Mutating a minibinder against an IS110-like transposase domain

The target, from an Enterobacteriaceae protein containing an IS110-like transposase N-terminal domain, had this sequence: MSVSNQRCAGIDVSKSTLDIAISNIAQSFTVPNEDGGFIQILKELKRNETQLILMEASGGLESGVAGYLQSEGFNVVVINPRQARDFARAMGYLDKTDQI

The starting binder, 65 residues long, had this one: SRALFFFPMFLENVLEAIIYSIRLRRFRVDGKRKNGILYLNFSEEQMKELARIFKEYIKEERERR

Co-folded model of the target and the binder:
């Protein structure tokens, strides 16, 4: 029995760019953090039948894309940086790199 | 720092961990909804538990035939 249901995406928010990874797609992509970029994300999310999106809160920089995607009918979920770090550390992504 | 992981893939993994854990009835979403957007409020211990469950999921997916 497969437990895979791969209809989600992660969005990393920066001042000028958004970086997107969609489940079961190895290559992430980058768009501008503005309306033109939001439209590009929408196309890719629809093409891949994505319904659920997670992003990290970034001092309000996430509000534009979060609002846009919510208005387009996507389920938008937000975590804060501490939660992201807790998960990364527990997964082993940050074990040794915190020393550098 | 060499500690670069592909951050959007990482976020996508967090979300998969949540979905998988809820499906197994081992986890419930804790957060607040504002203007239709869900803001999660998980403790450090909850994030550790999600990671443990997700590692099980990854292992099972790798072994599926």
């Amino acid at each position: 029995m497969s437990v895979s249901n791969q209809r989600c995406a992660g969005i990393d928010v920066s001042k000028s760019t958004l970086d997107i990874a969609i489940s079961n797609i190895a290559q992430s992509f980058t768009v501008p953090n503005e309306d033109g970029g939001f439209i590009q994300i929408l196309k890719e999310l629809k093409r891949n039948e994505t319904q659920l999106i997670l992003m990290e809160a970034s001092g309000g920089l996430e509000s534009g894309v979060a609002g846009y995607l919510q208005s387009e009918g996507f389920n938008v979920v937000v975590i804060n940086p501490r939660q992201a770090r807790d998960f990364a550390r527990a997964m082993g992504y940050l074990d040794k790199t915190d020393q550098i | 720092s060499r500690a670069l992981f592909f951050f959007p893939m990482f976020l996508e993994n967090v979300l998969e961990a949540i979905i998988y854990s809820i499906r197994l009835r081992r986890f419930r979403v804790d957060g607040k909804r504002k203007n239709g957007i869900l803001y999660l409020n998980f403790s450090e211990e909850q994030m550790k538990e999600l990671a443990r469950i997700f590692k099980e999921y990854i292992k099972e997916e790798r072994e599926r035939r």

The site combined the target's strands with neighboring helices. The binder's first helix lay across target Cys8, Gly10, Leu52 and Leu54, its second strand formed backbone hydrogen bonds with target Val76 and Val78, and its second helix rested against target Phe87, Ala90 and Met91. All structures and effects on binding described here came from computation, not experiment. Each step made one mutation in the incumbent, the best binder up to that point.

The first step, L11F, changed a leucine in the binder's first helix that touched target Gly10 and Leu54. By the model, the mutant was about as likely to bind as the starting design, which remained the incumbent. Phenylalanine kept those contacts and also reached target Ile11, Asp12, Glu56 and Ile79. The site apparently had room for a larger hydrophobic group without rewarding it.

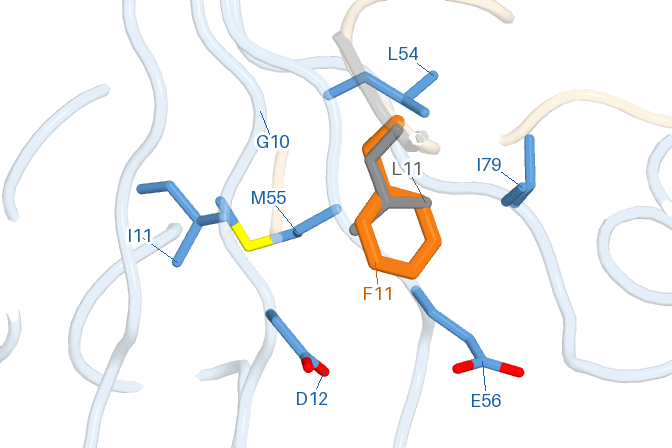
L11F, with the old side chain in gray, the new one in orange, and target residues including Gly10, Leu54 and Ile79 in blue. Each close-up shows one of several predicted models, with close polar atoms joined by dashes; the text goes by what most predictions agree on, which may be fewer bonds.

L40P altered the binder's second strand, where Leu40 lay against target Val77 and Ile79 and made backbone hydrogen bonds to Val78 and Gln83. The predicted chance of binding hardly moved, and leucine stayed. Proline, which has no amide hydrogen, lost the bond to Val78 but kept the other contacts. New contacts of binder Ile37 with target Val78 and binder Phe42 with target Gln83 may have compensated.

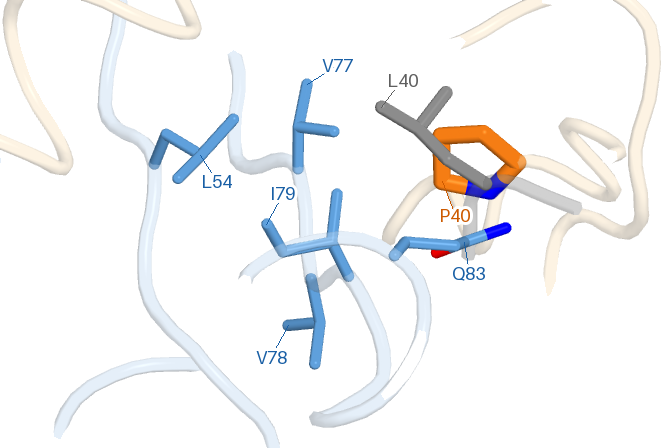
L40P beside target Val77, Val78, Ile79 and Gln83.

L15A shortened a side chain of the first helix that met target Cys8, Leu52, Ile53 and Leu54. The model judged this design more likely to bind, and it became the incumbent. Alanine retained only Cys8 and Leu52, but binder Glu12 gained a contact with target Ala21 and a hydrogen bond to Ser23, while binder Glu16 reached target Gln6. The smaller residue probably let the helix settle better against the target's strands.

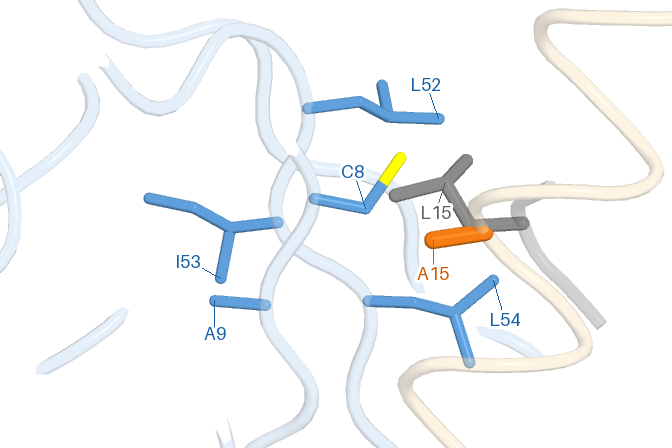
L15A facing target Cys8, Leu52, Ile53 and Leu54.

With Ala15 in place, I19F was tried a turn farther along, where isoleucine touched target Cys8 and Leu52. Binding was predicted to be about as likely as before, so the incumbent stood. The ring added target Gln6, while several contacts elsewhere lapsed, including that of binder Leu40 with target Val77. Either hydrophobic side chain seemed adequate here.

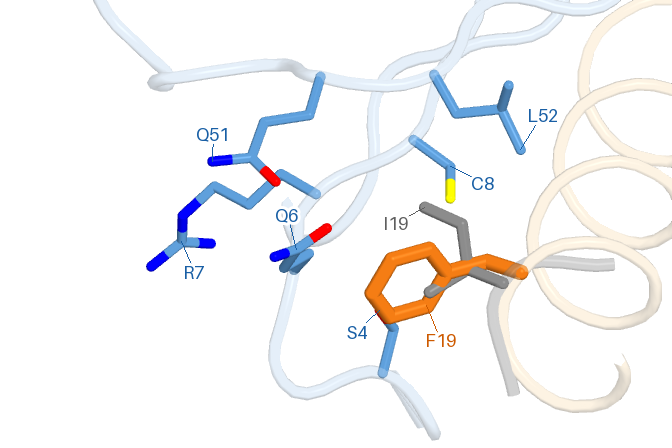
I19F near target Gln6, Cys8 and Leu52.

In the binder's second helix, K48M replaced a lysine that leaned on target Ala90. This made no real difference to the modelled likelihood of binding and was not kept. Methionine made the same contact, suggesting that lysine had supplied its hydrocarbon stem and that its charge mattered little.

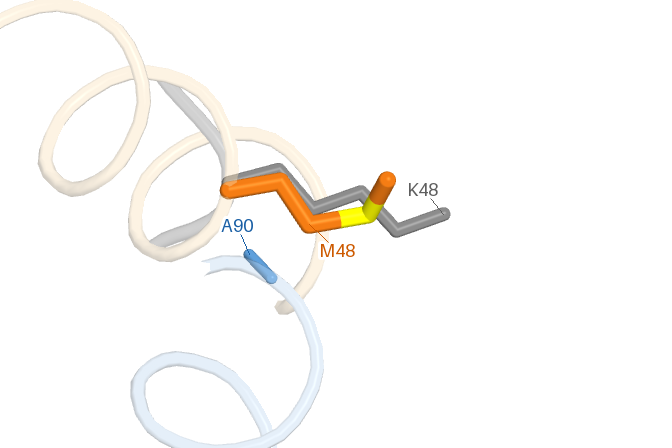
K48M next to target Ala90.

R64K exchanged one positive residue for another near the binder's C-terminus, where arginine only grazed target Ser4. The model rated the mutant level with the incumbent, and arginine remained. Lysine made no consistent contact with the target, as might be expected at so peripheral a position.

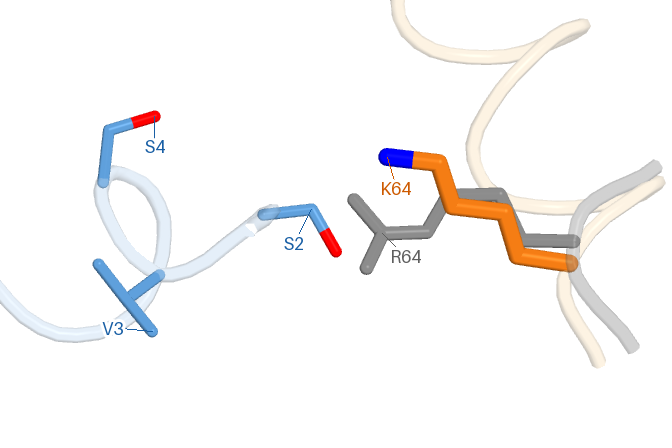
R64K with target Ser2, Val3 and Ser4.

E44N changed a glutamate in the second helix that lay against target Asp86, close to a charge of its own sign. The design was neither more nor less likely to bind, by the model, and was set aside. Asparagine removed the like-charge pairing and formed a hydrogen bond to Asp86. The contacts did not explain why this brought no gain, although water can screen repulsion between exposed charges.

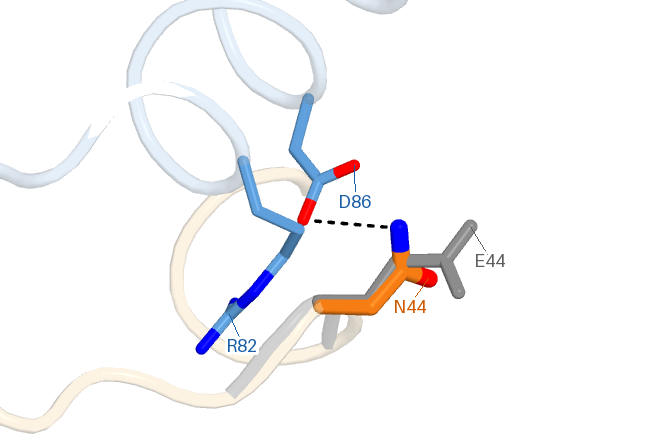
E44N alongside target Arg82 and Asp86.

L4Y lay in the binder's N-terminal loop, where leucine had no lasting contact with the target. The computed prospect of binding stayed much the same, and so did the incumbent. Tyrosine merely brushed target Asp98 and Gln99, presumably too lightly to bury much of its ring.

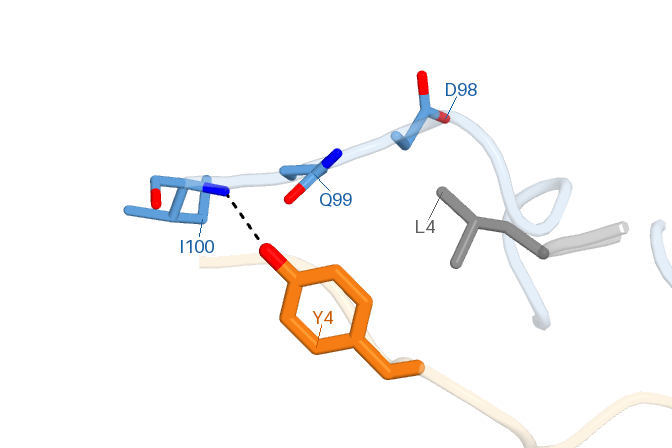
L4Y near target Asp98, Gln99 and Ile100, with the old binder superposed on the new pose.

Back in the first helix, N13H replaced an asparagine at the fringe of target Phe87 and Tyr93. The model found the two designs about equally likely to bind, and Asn13 was retained. Histidine formed a hydrogen bond to Tyr93, and binder Glu12 picked up target Ile22. A hydrogen bond at the rim may add little because it displaces similar bonds to water.

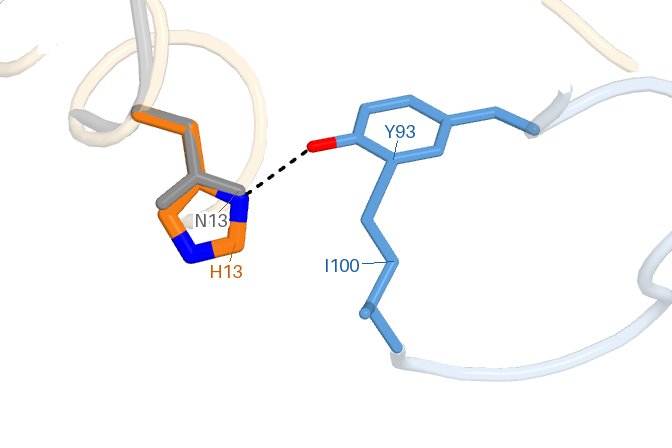
N13H with target Tyr93 and Ile100.

E16Q removed the charge from a residue of the same helix that touched target Gln6 and Cys8. Predicted binding was essentially unchanged, and the mutation was dropped. Glutamine held on to Cys8 but not Gln6. Neither the negative charge nor that side-chain contact with Gln6 appeared essential.

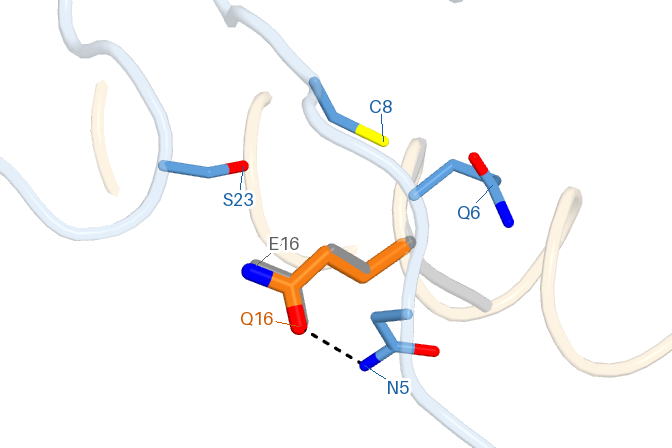
E16Q among target Gln6, Cys8 and Ser23.

K48H returned to the binder lysine resting on target Ala90. By the model, binding was no more or less likely, and lysine again stayed. Histidine touched target Asp86 as well as Ala90. Since lysine, methionine and histidine fared alike, this position seemed to need no particular chemistry.

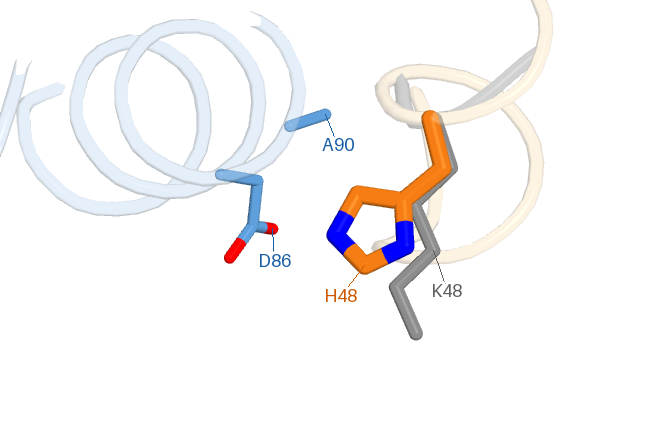
K48H beside target Asp86 and Ala90.

G36Q added a side chain in the loop leading into the binder's second strand, where glycine made only glancing contact with target Gln70. The mutant was less likely to bind, by the model, and was rejected. Glutamine just skimmed target Gln70 and Val76. Binder Asn35 gained a backbone hydrogen bond to target Gln70 and binder Glu16 a hydrogen bond to target Ser23, while binder Glu16 and Tyr57 left target Gln6. These exchanges did not clearly explain the decline. The loop may have needed a backbone conformation that glycine adopts most easily.

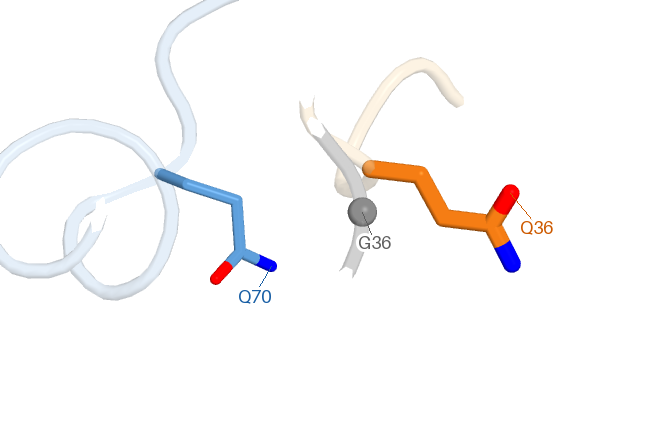
G36Q next to target Gln70.

L11Q revisited the binder leucine that, in this incumbent, touched target Gly10, Asp12 and Leu54. The modelled likelihood of binding fell, so leucine stayed. Glutamine kept Gly10 and Leu54, but binder Glu12 lost its hydrogen bond to target Ser23, and binder Ala15 and Ile18 parted from target Leu52. Given the earlier tolerance of phenylalanine, polarity was a likelier problem than size, since an amide is costly to bury against a nonpolar surface.

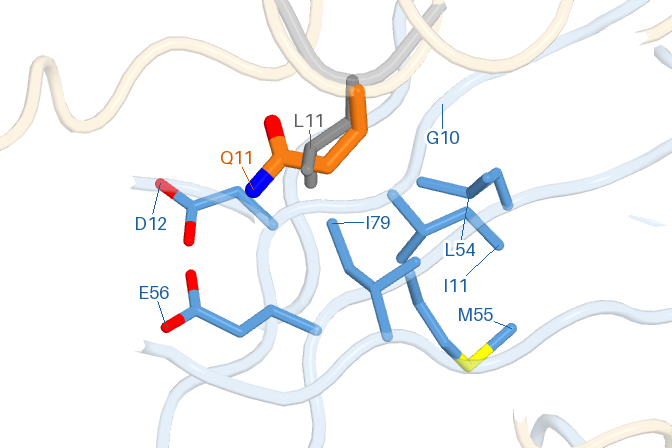
L11Q over target Gly10, Asp12 and Leu54.

I18P put proline within the first helix, replacing an isoleucine in contact with target Leu52. The model made this design far less likely to bind, and it was discarded. Proline had no stable target contact, and the binder's pose shifted, with binder Pro8 leaving target Asp12 and Asp19 and binder Phe7 meeting target Leu54. Proline cannot donate a helical hydrogen bond, so it probably distorted the helix as well as removing a hydrophobic contact.

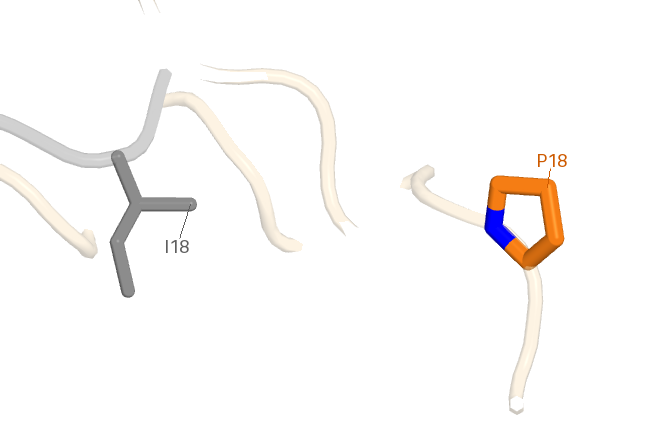
I18P, with the old binder superposed on the new pose and no target residue close enough to draw.

F5L changed an N-terminal loop residue of the binder that touched target Arg85, Ala88 and Leu94. The predicted odds of binding were little altered, and the incumbent was unchanged. Leucine lay against target Tyr93 instead, and binder Phe6 reached target Ser28. The loop seemed able to exchange one set of contacts for another at little cost.

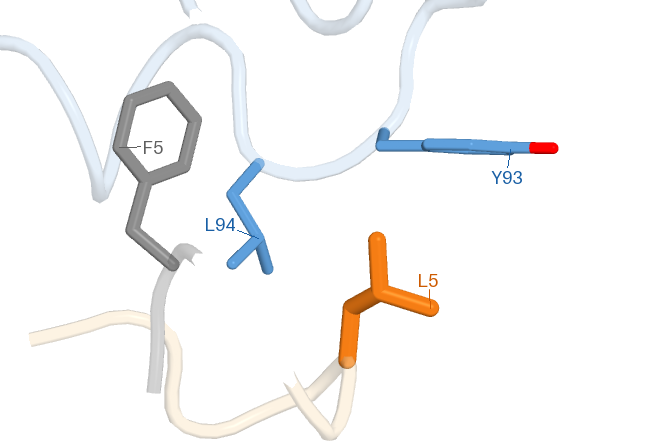
F5L near target Tyr93 and Leu94, with the old binder superposed on the new pose.

A51H enlarged a residue of the second helix that nestled against target Phe87, Ala90 and Met91. Binding became much less likely in the model, and alanine was kept. Histidine still touched Phe87 and Ala90 but lost Met91. In the first helix, binder Ala17 separated from target Phe87 and binder Ile18 from target Leu52, and new contacts elsewhere did not make up the deficit. A bulky, polar ring in a space suited to a methyl group probably disturbed the seating of both helices.

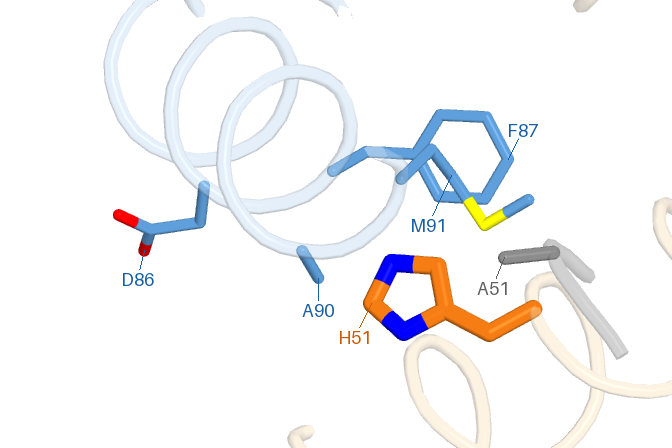
A51H facing target Phe87, Ala90 and Met91.

Later in the second helix, Y57N replaced a tyrosine that lay against target Gln6. The mutant came out about as likely to bind by the model and did not displace the incumbent. Asparagine made no persistent target contact, but binder Tyr20 now touched Gln6 and may have stood in for the missing ring.

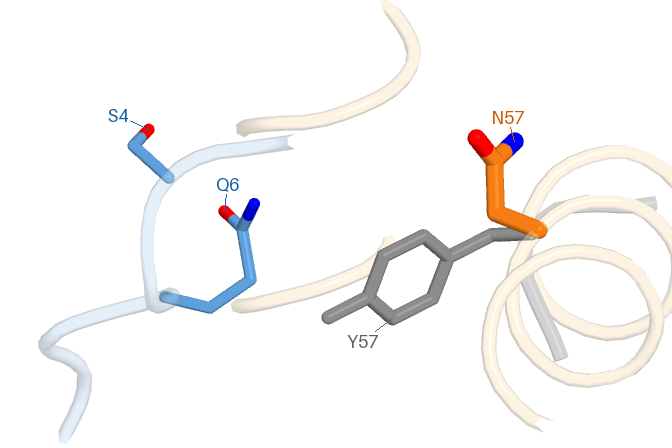
Y57N with target Ser4 and Gln6.

L4A trimmed the binder loop leucine that had no regular partner on the target. The model saw no appreciable change in the chance of binding, and leucine remained. Alanine likewise stayed clear of the target. Together with the tyrosine result, this suggested that position 4 contributed little.

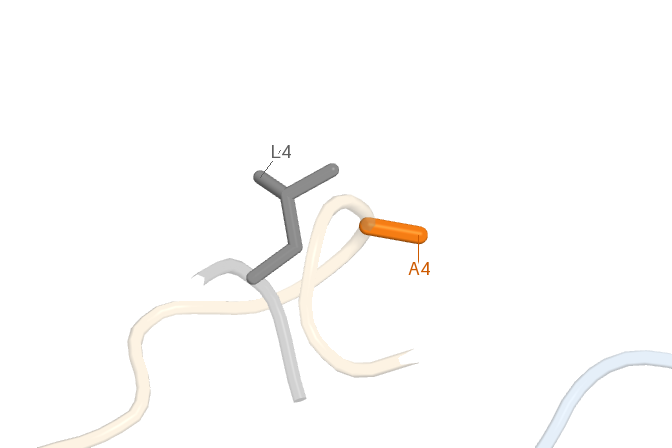
L4A, with the old binder superposed on the new pose and no target residue within drawing range.

F42A removed an aromatic ring from the loop between the binder's second strand and second helix, where Phe42 made backbone hydrogen bonds to target Arg82 and Gln83. The resulting design was more likely to bind, by the model, and became the incumbent. Alanine preserved those bonds. Binder Tyr39 gained a hydrogen bond to target Glu62 and binder Glu16 a backbone hydrogen bond to target Gln6, while binder Phe5 lost target Leu94. The ring was apparently unnecessary, and its removal may have let the neighboring strand fit better.

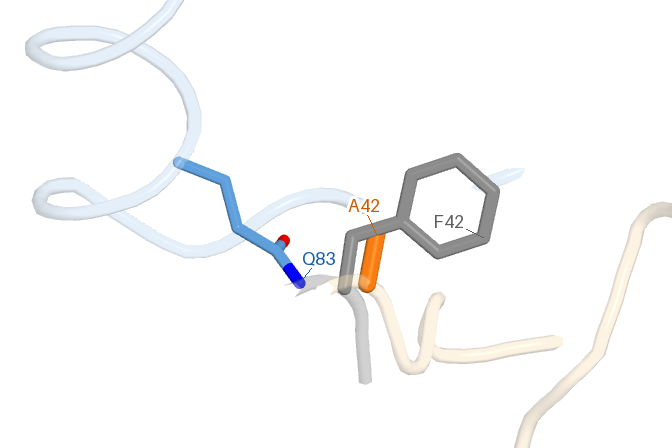
F42A beside target Gln83.

That design, carrying L15A and F42A, was the best overall. It had a confidently predicted interface and was, by the model, far more likely to bind than the starting design. Its sequence was: SRALFFFPMFLENVAEAIIYSIRLRRFRVDGKRKNGILYLNASEEQMKELARIFKEYIKEERERR

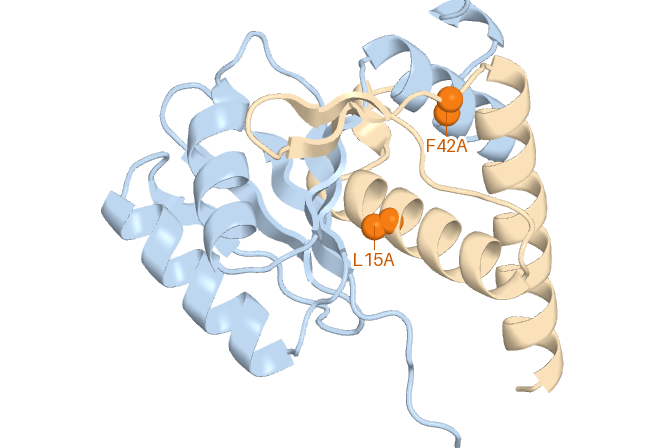
The final complex, with the target in pale blue, the binder in pale orange, and the side chains changed from the start as orange spheres.

Overall, the predictions favored an intact, largely hydrophobic first helix across the target's strands. Binder position 11 needed a nonpolar side chain over target Gly10 and Leu54, with leucine or phenylalanine serving. Position 15 did better with alanine than leucine against target Cys8 and Leu52, and Ile18 and Ile19 also covered Leu52. Binder Phe7, Pro8, Phe10, Glu12 and Val14 made further contacts but were never varied. Binder Leu38 and Leu40 paired through their backbones with target Val78, and the bonds from position 42 to target Arg82 and Gln83 needed no more than alanine. In the second helix, the model favored a small residue at binder position 51 against target Phe87, Ala90 and Met91, flanked by the untested Met47, Leu50 and Phe54.

The predictions argued most strongly against proline at binder position 18 and histidine at 51, and also against glutamine at 11 or in place of Gly36. Changes at positions 4, 5, 13, 16, 44, 48, 57 and 64 made little computed difference, even when they added a hydrogen bond. What the model favored on this target was a close, uncrowded fit, and both gains came from making a side chain smaller.